# Antibody substitutions at the acidic face of AcpK

A methionine lies among glutamates and aspartates on one helix of AcpK, a polyketide biosynthesis acyl carrier protein from Bacillus subtilis, offering a greasy spot on a largely acidic surface. The binder studied against this site is an antibody Fv with a heavy chain (HC) and a light chain (LC). All structures and outcomes here are computed predictions, not laboratory measurements.

Target sequence: MDKQRIFEVLITNICEVLPELDGHRFEPEDQLVELGADSVDRAEIITMVLEDLSLKIPRIELSGVKNIGELAEVLYDKVQSA

Starting Fv: VH: QVQLVQSGAEVKKPGSSVKVSCKASGGTYIVKAISWVRQAPGQGLEWMGWINPFNGNTNYAQKFQGRVIITADESSNTAYMELNSLKSEDTAVYYCAKLQLFRSKTSGPGSQRIAGIWGQGTMVTVSS VL: DIVLTQTPLSLPVSLGDQASISCRSSQSLLHSNGNNLLHWYLQKPGQSPKLLIYKASNRQSGVPDRFSGSGSGTDFTLKISRVEAEDLGVYFCSQNLDKYRETFGAGTKLELK

A model of the two together, with the target as the first chain:
């Protein structure tokens, strides 16, 4: 699974939780908080992304990322290690 | 707004197979979590199975285990349901449905998905 | 599997009547996240099912407020305060307490007397 597909999985789940973002042009610099995701929304997005990628890791391993681009890169690294 | 468009009606002989397609359109991203439900004439709704198109994971109702194969092609945003070894009892309208997230502000993460968008249905008739 | 029992199976009404449909579950549908995972659909003649009520009491977008859902645990009710012609059809309850598995009630046909 390449980085572009992981970014698409991430975008899909963002739009599932925040449907008002349908049609938004996502950039790697976008931050979930600034897109309107509260802490419950962010936890939901991450949980669903981990399920879609078949990753069985605690959400805390994804903490500390600044934006969705960094999140996608961490997810890519985790998928490669699995 | 996402819409699910299914392939056209089919007439099949007993012992054959049918493959019904369900194409998602009208959104800007991949539709995930597709389920399949059928309805025999004059009967109720019968859940057949579900797929996650990103990882290919499926769950099938016990009644259809071994006869149903649900697949997805994320590049075309299309899900498929194949039912093998058809019998006259398999005559039904076959629906696909998108399982949508319906959140409650008072609930924590882990909200369940509910079939909120349905395809138009595909009539499959099995007759000799 | 969880069994859903709908009553009545047929409900003849006059337009303007109040209607009430029951769905009883063989086990509690209250999930640990606080949600009752019982949903209501309407299937009009010749159409696919449409979601009306989700999680026992929440109306889907575009559903008139004459529809209301109530109940918790094992006993659930759908009420229509004033039946209109567009409300005729078959009503199904469903549950998805197991995340990937779903069962449906047998349906209640709302029809004119």
């Amino acid at each position: 699974m390449d980085k572009q597909r992981i970014f698409e999985v991430l975008i899909t789940n963002i739009c599932e939780v925040l449907p008002e973002l349908d049609g938004h042009r996502f950039e790697p610099e976008d931050q979930l908080v600034e897109l309107g995701a509260d802490s419950v929304d962010r936890a939901e997005i991450i949980t669903m992304v981990l399920e879609d990628l078949s990753l069985k890791i605690p959400r805390i391993e994804l903490s500390g990322v600044k934006n969705i681009g960094e999140l996608a890169e961490v997810l890519y690294d985790k998928v490669q290690s699995a | 707004q996402v819409q699910l468009v299914q392939s056209g009606a089919e007439v099949k002989k007993p012992g054959s197979s049918v493959k019904v397609s369900c194409k998602a359109s009208g959104g800007t991203y991949i539709v995930k979590a597709i389920s399949w439900v059928r309805q025999a004439p004059g009967q109720g709704l019968e859940w057949m199975g579900w797929i996650n198109p990103f990882n290919g994971n499926t769950n099938y109702a016990q009644k259809f285990q071994g006869r149903v194969i649900i697949t997805a092609d994320e590049s075309s945003n299309t899900a498929y349901m194949e039912l093998n070894s058809l019998k006259s009892e398999d005559t039904a309208v076959y629906y696909c449905a998108k399982l949508q997230l319906f959140r409650s502000k008072t609930s924590g993460p882990g909200s369940q998905r509910i079939a909120g968008i349905w395809g138009q249905g595909t009539m499959v008739t099995v007759s000799s | 599997d969880i069994v859903l029992t709908q009553t009545p199976l047929s409900l003849p009404v006059s337009l303007g009547d109040q209607a009430s449909i029951s769905c009883r579950s063989s086990q509690s549908l209250l999930h640990s996240n606080g949600n009752n995972l019982l949903h209501w659909y309407l299937q009009k003649p010749g159409q696919s099912p449409k979601l009306l009520i989700y999680k026992a009491s929440n109306r889907q977008s575009g559903v008139p407020d004459r529809f209301s859902g109530s109940g918790s645990g094992t006993d659930f009710t759908l009420k229509i305060s004033r039946v209109e012609a567009e409300d005729l059809g078959v009503y199904f309850c469903s549950q998805n307490l197991d995340k990937y598995r779903e069962t449906f009630g047998a349906g209640t046909k709302l029809e004119l007397k």

Numbering runs sequentially along each chain and follows no antibody scheme. Binder residues are marked HC or LC, and unmarked residues belong to AcpK. Each round is compared with the parent sequence, meaning the best design up to that point.

## 1. HC Y29I + F54G

HC Y29, in CDR-H1, rests against T12 and C15. HC F54, in CDR-H2, covers V9, T12 and D52 while its backbone hydrogen bonds to R5.

Predicted binding is much weaker, and the parent stays. The Fv has no reliable placement, so new contacts cannot be read. Removing both rings probably uncovers the helix around T12, though the loss cannot be assigned to either one.

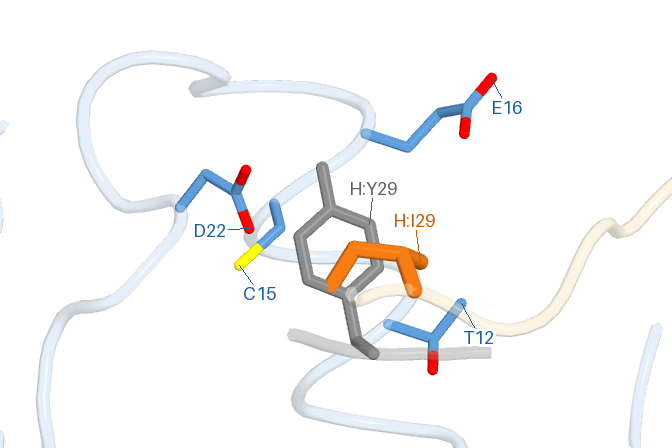
HC Y29I near T12, C15, E16 and D22, with the old side chain in gray, the new one in orange and target residues in blue. In every panel, a dashed line is a polar contact in that particular model; the discussion ignores those that don't recur across predictions.

## 2. HC K32R + N52L

HC K32, in CDR-H1, lies against T12, hydrogen bonds to N13 and forms a salt bridge with D52. HC N52, in CDR-H2, hydrogen bonds to D52.

Predicted affinity rises, and both substitutions enter the parent sequence. HC R32 keeps the N13 and D52 interactions, adds a salt bridge to E51, and meets M48 through packing and a hydrogen bond to its backbone. HC L52 leans on E51. Elsewhere, HC R113 switches its salt bridge from E16 to E44 and takes over contact with M48 from HC L101.

Arginine's broad guanidinium group can serve several acceptors at once, which plausibly suits this acidic cluster, but this round does not separate its effect from the leucine's.

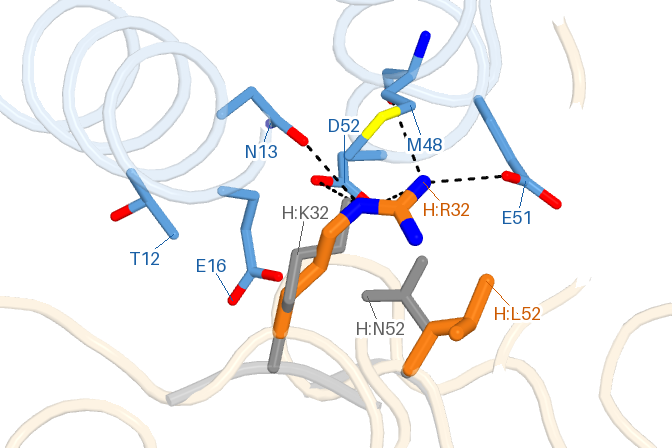
HC K32R + N52L with target residues T12, N13, M48, E51 and D52.

## 3. HC G27D + F54L

HC G27, in CDR-H1, only grazes D22 in a target loop. HC F54 still spans V9, T12 and D52.

The pair is computed to be unfavorable and is dropped. HC L54 keeps the same partners as the phenylalanine, while HC D27 puts a negative charge beside D22. Repulsion is a likely cost, although leucine may also fit less closely than the flat ring.

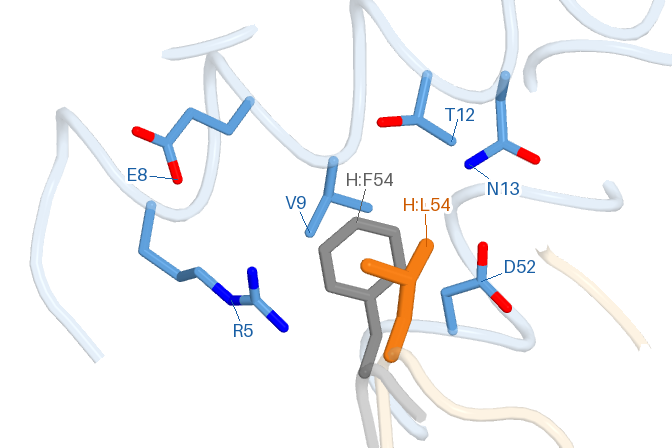
HC F54L with R5, V9, T12 and D52.

## 4. HC L52S + LC Y100D

Both old residues lie against E51, and LC Y100, in CDR-L3, also hydrogen bonds to it.

This variant is predicted to bind far worse and is set aside. No trustworthy complex emerges. Serine probably gives up the leucine's packing, while aspartate would replace a hydrogen bond donor with a charge that repels E51. Either could contribute.

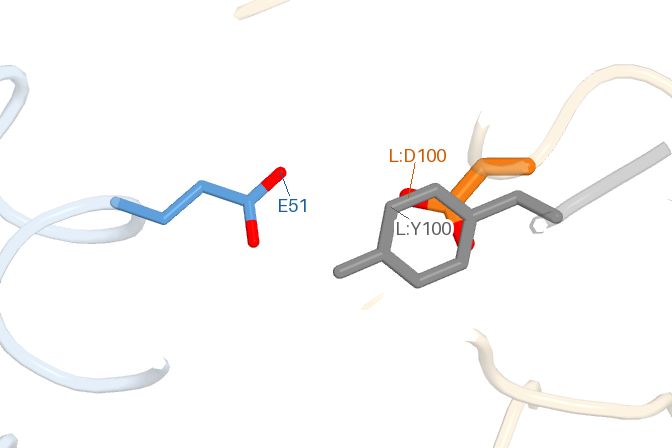
LC Y100D beside target E51.

## 5. HC R32K + N55G

HC R32 links N13, M48, E51 and D52. HC N55, in CDR-H2, hydrogen bonds to the backbone of E51.

Predicted affinity falls sharply, so the parent is retained. HC K32 merely brushes T12 and E16, and HC G55 has no stable partner. The neighbors loosen too: HC L52 leaves E51, and HC F54 loses R5 and D52. Lysine was well engaged in the starting design, so its poor contact here may reflect the changed CDR-H2 as much as the missing arginine.

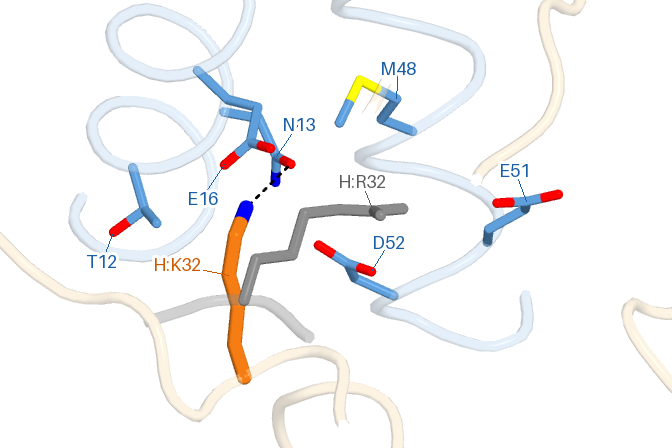
HC R32K with T12, N13, E16, M48, E51 and D52.

## 6. HC N55I

This round changes only HC N55, whose amide reaches the backbone of E51 near the end of a target helix.

The substitution is expected to hurt badly and is not kept. The model cannot settle on a binding position. Isoleucine, like the glycine of round 5, has no side-chain donor, which suggests that this hydrogen bond helps seat CDR-H2.

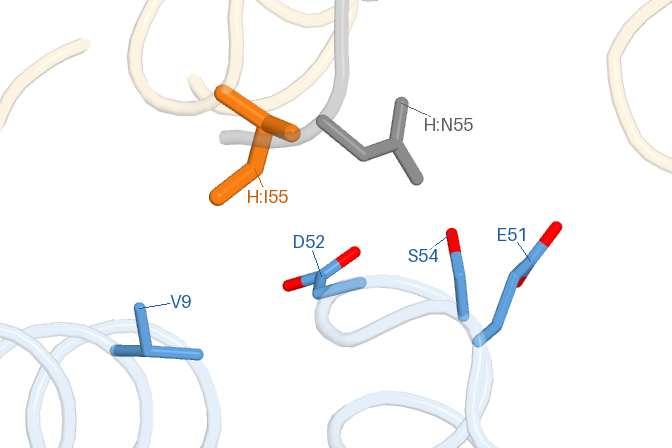
HC N55I near V9, E51, D52 and S54.

## 7. HC T28D

HC T28, in CDR-H1, hydrogen bonds to D22.

Predicted binding is far weaker, and threonine stays. HC D28 sits close to D22, and farther off HC R113 loses its salt bridge to E44. The likely cause is that an attraction has become a repulsion between carboxylates.

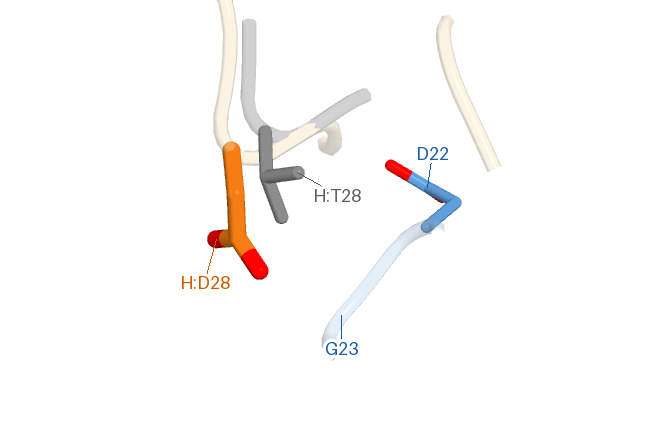
HC T28D next to D22 and G23.

## 8. HC T28N + Y29H

HC T28 again starts from its bond to D22. In this parent, HC Y29 lies across I11, T12, C15 and D22 and hydrogen bonds to the backbone of H24.

The pair is predicted to bind better, and both changes carry forward. HC N28 preserves the bond to D22. HC H29 stays against T12 and C15 and also hydrogen bonds to D22, although that bond does not persist in later models. Neutral donors seem to suit this acidic loop, and histidine still offers the helix a ring. The individual contributions are unresolved.

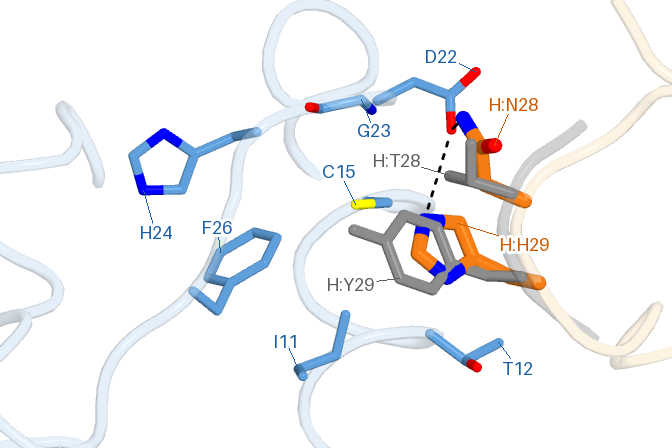
HC T28N + Y29H with I11, T12, C15, D22 and H24.

## 9. HC G110S

HC G110, in CDR-H3, makes only glancing contact with E44.

Predicted affinity is essentially unchanged, and the parent stands. Serine remains just as peripheral, so its hydroxyl apparently finds nothing useful to do.

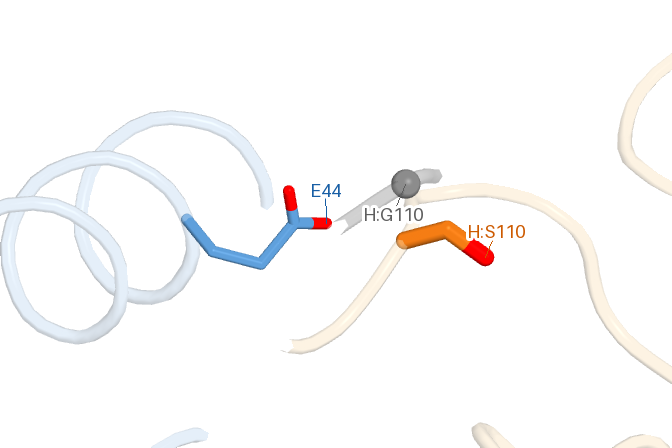
HC G110S beside E44.

## 10. HC R113F

HC R113, in CDR-H3, forms a salt bridge with E44 and lies against M48.

Predicted binding is stronger, and HC F113 joins the parent sequence. The ring keeps the contact with M48. The salt bridge is gone, but HC S111 gains a hydrogen bond to E44. Aromatic rings pair well with methionine's sulfur and methyl group, and that fit probably outweighs a salt bridge made by a flexible side chain.

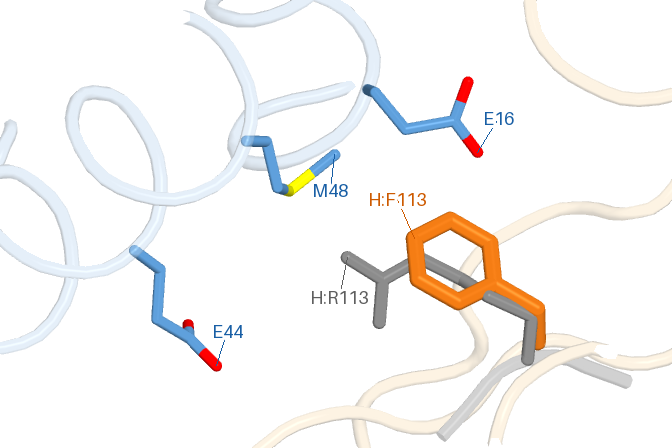
HC R113F with E16, E44 and M48.

## 11. HC I30Y + R103K

HC I30, in CDR-H1, skims E8 and T12. HC R103, in CDR-H3, forms a salt bridge with D41.

The pair is computed to be about neutral and is not adopted. HC Y30 is no more engaged than isoleucine. HC K103 keeps the salt bridge and adds a hydrogen bond to the backbone of V17. Either positive side chain appears able to serve D41, unless the two substitutions offset each other.

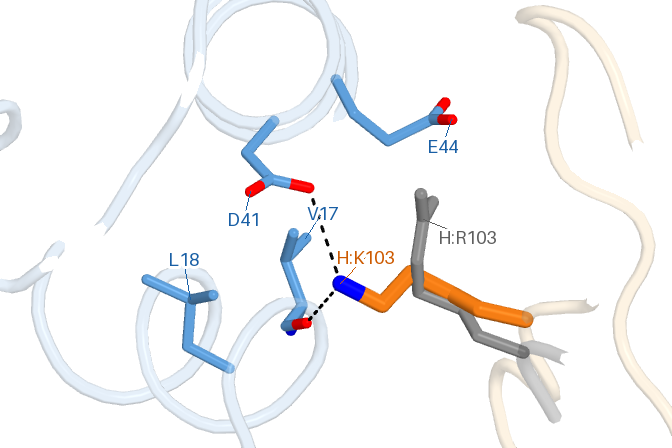
HC R103K with V17, L18, D41 and E44.

## 12. HC G110N

HC G110 still sits at the fringe of the interface by E44.

Predicted binding holds level, so glycine remains. HC N110 hydrogen bonds to E44 through its backbone, which requires no particular side chain. Together with round 9, this suggests a tolerant position.

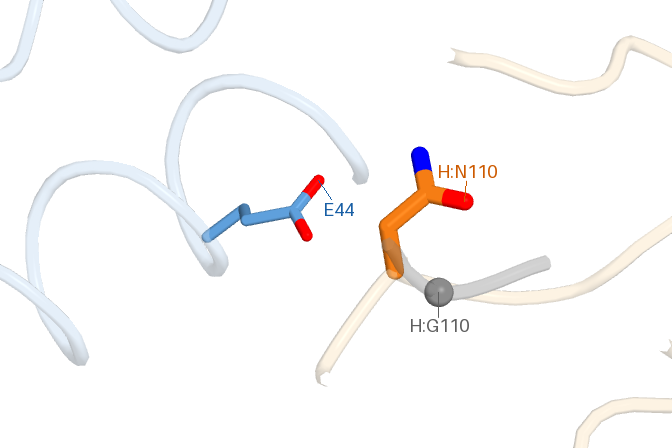
HC G110N beside E44.

## 13. HC S111G

HC S111, in CDR-H3, hydrogen bonds to E44 through both its backbone and its hydroxyl.

The change makes little predicted difference and is not carried forward. Glycine retains the backbone bond. The hydroxyl therefore seems dispensable, which also makes it an unlikely explanation for the gain in round 10.

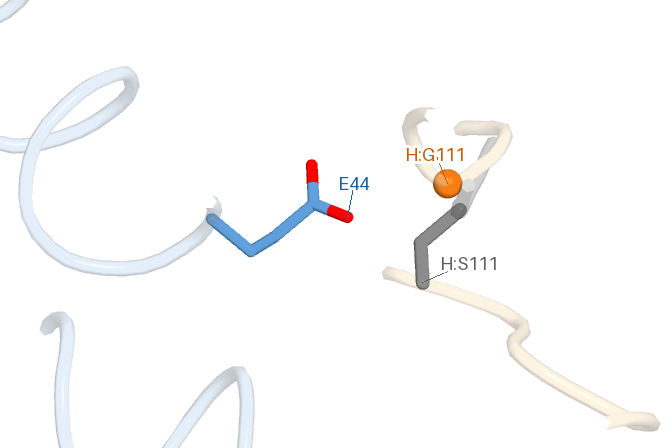
HC S111G beside E44.

## 14. HC R32I + F54I

HC R32 engages N13, M48, E51 and D52, while HC F54 contacts R5, V9, T12 and D52.

Predicted affinity drops steeply, and the parent is kept. The Fv adopts a different pose, with HC I32 against A43, E44 and T47, and HC I54 against A43 and I46. Losing the arginine's polar network together with the ring probably removes what held the original orientation, and the new nonpolar contacts do not compensate.

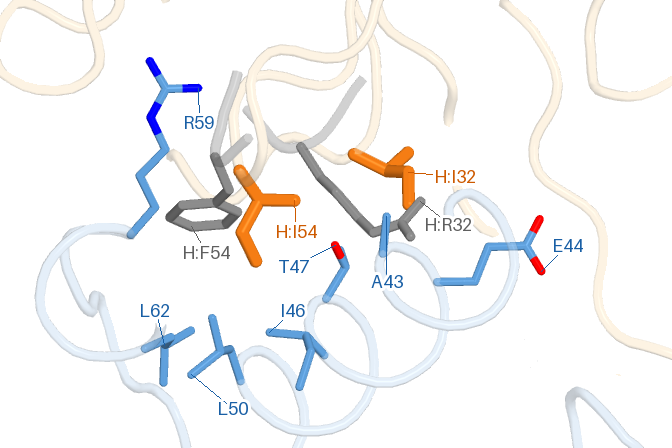
HC R32I + F54I, with the old binder laid onto the new pose, near A43, E44, I46 and T47.

## 15. HC L52N

HC L52 rests against E51, and this substitution restores the starting residue.

The reversion is expected to hurt, so leucine stays. HC N52 regains its hydrogen bond to D52, but HC R32 loses its bond to the M48 backbone and its packing against D52. This isolates a benefit of leucine in the current background, perhaps from covering the nonpolar stem of E51 and helping to position the arginine.

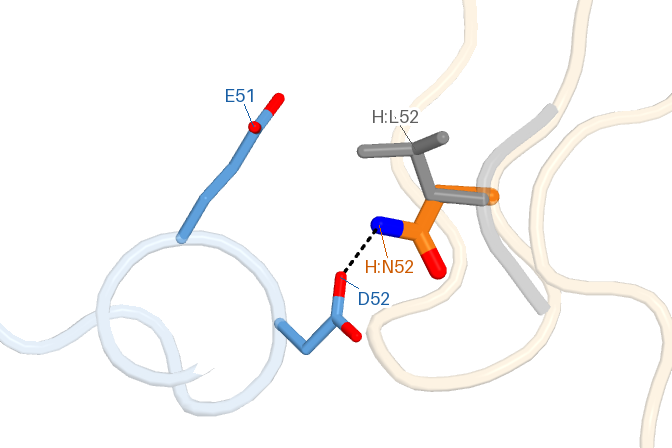
HC L52N with E51 and D52.

## 16. HC H29S + L52E

HC H29 lies against T12 and C15, and HC L52 against E51.

The pair is computed to be strongly unfavorable and is discarded. The pose shifts, HC S29 has no lasting contact, and HC E52 comes close to the like-charged D52. HC R32 loses its hold on M48 and E51. Charge repulsion and the missing ring are both plausible causes.

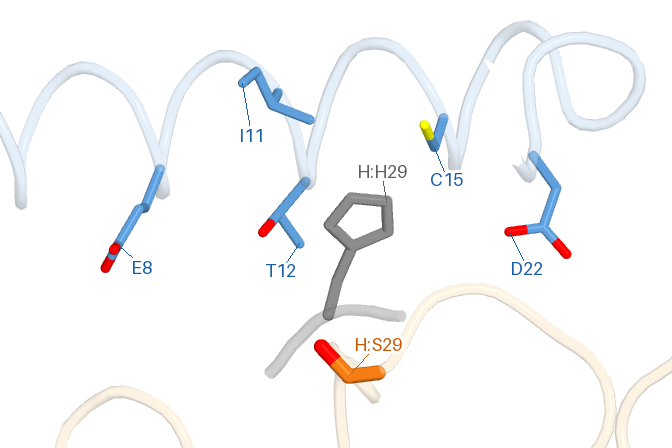
HC H29S with I11, T12, C15 and D22.

## The resulting design

The best design is the parent sequence from round 10, carrying HC T28N + Y29H + K32R + N52L + R113F with an unchanged LC. It is predicted to bind far better than the starting Fv, and its interface is modelled with confidence.

Final Fv: VH: QVQLVQSGAEVKKPGSSVKVSCKASGGNHIVRAISWVRQAPGQGLEWMGWILPFNGNTNYAQKFQGRVIITADESSNTAYMELNSLKSEDTAVYYCAKLQLFRSKTSGPGSQFIAGIWGQGTMVTVSS VL: DIVLTQTPLSLPVSLGDQASISCRSSQSLLHSNGNNLLHWYLQKPGQSPKLLIYKASNRQSGVPDRFSGSGSGTDFTLKISRVEAEDLGVYFCSQNLDKYRETFGAGTKLELK

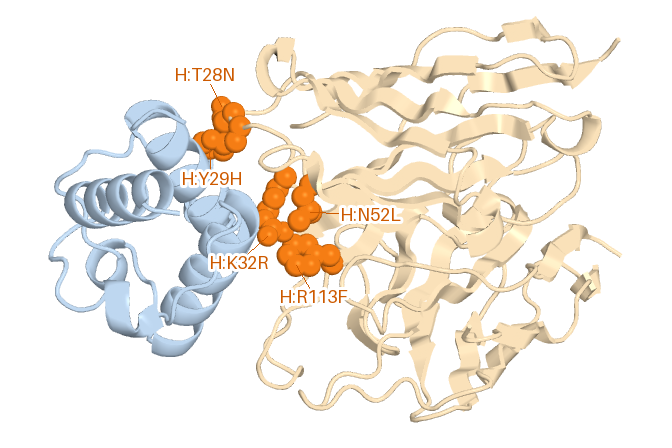
The final complex, with AcpK in pale blue, the Fv in pale orange and side chains that differ from the start as orange spheres.

## What AcpK wants from a binder

At the center, the predictions favor arginine at HC 32, linking N13, M48, E51 and D52, though it is never tested alone. They favor leucine beside it at HC 52, an asparagine donor at HC 55 for the E51 backbone, and phenylalanine over arginine at HC 113 against M48.

Along the helix carrying T12, the better designs keep rings at HC 29 and HC 54, with a neutral donor at HC 28 for the nearby D22. Around the rim, LC K99 and LC Y100 meet E51, lysine or arginine at HC 103 meets D41, and framework HC E74 pairs with R5. HC 110 and HC 111 tolerate the small or polar residues tried.

The predictions argue against placing acidic side chains near D22, E51 or D52, since every variant that does so fares worse. They also disfavor removing the HC 55 amide or stripping the rings that cover T12. Even on this acidic target, a close nonpolar fit can be preferred to another salt bridge or hydrogen bond.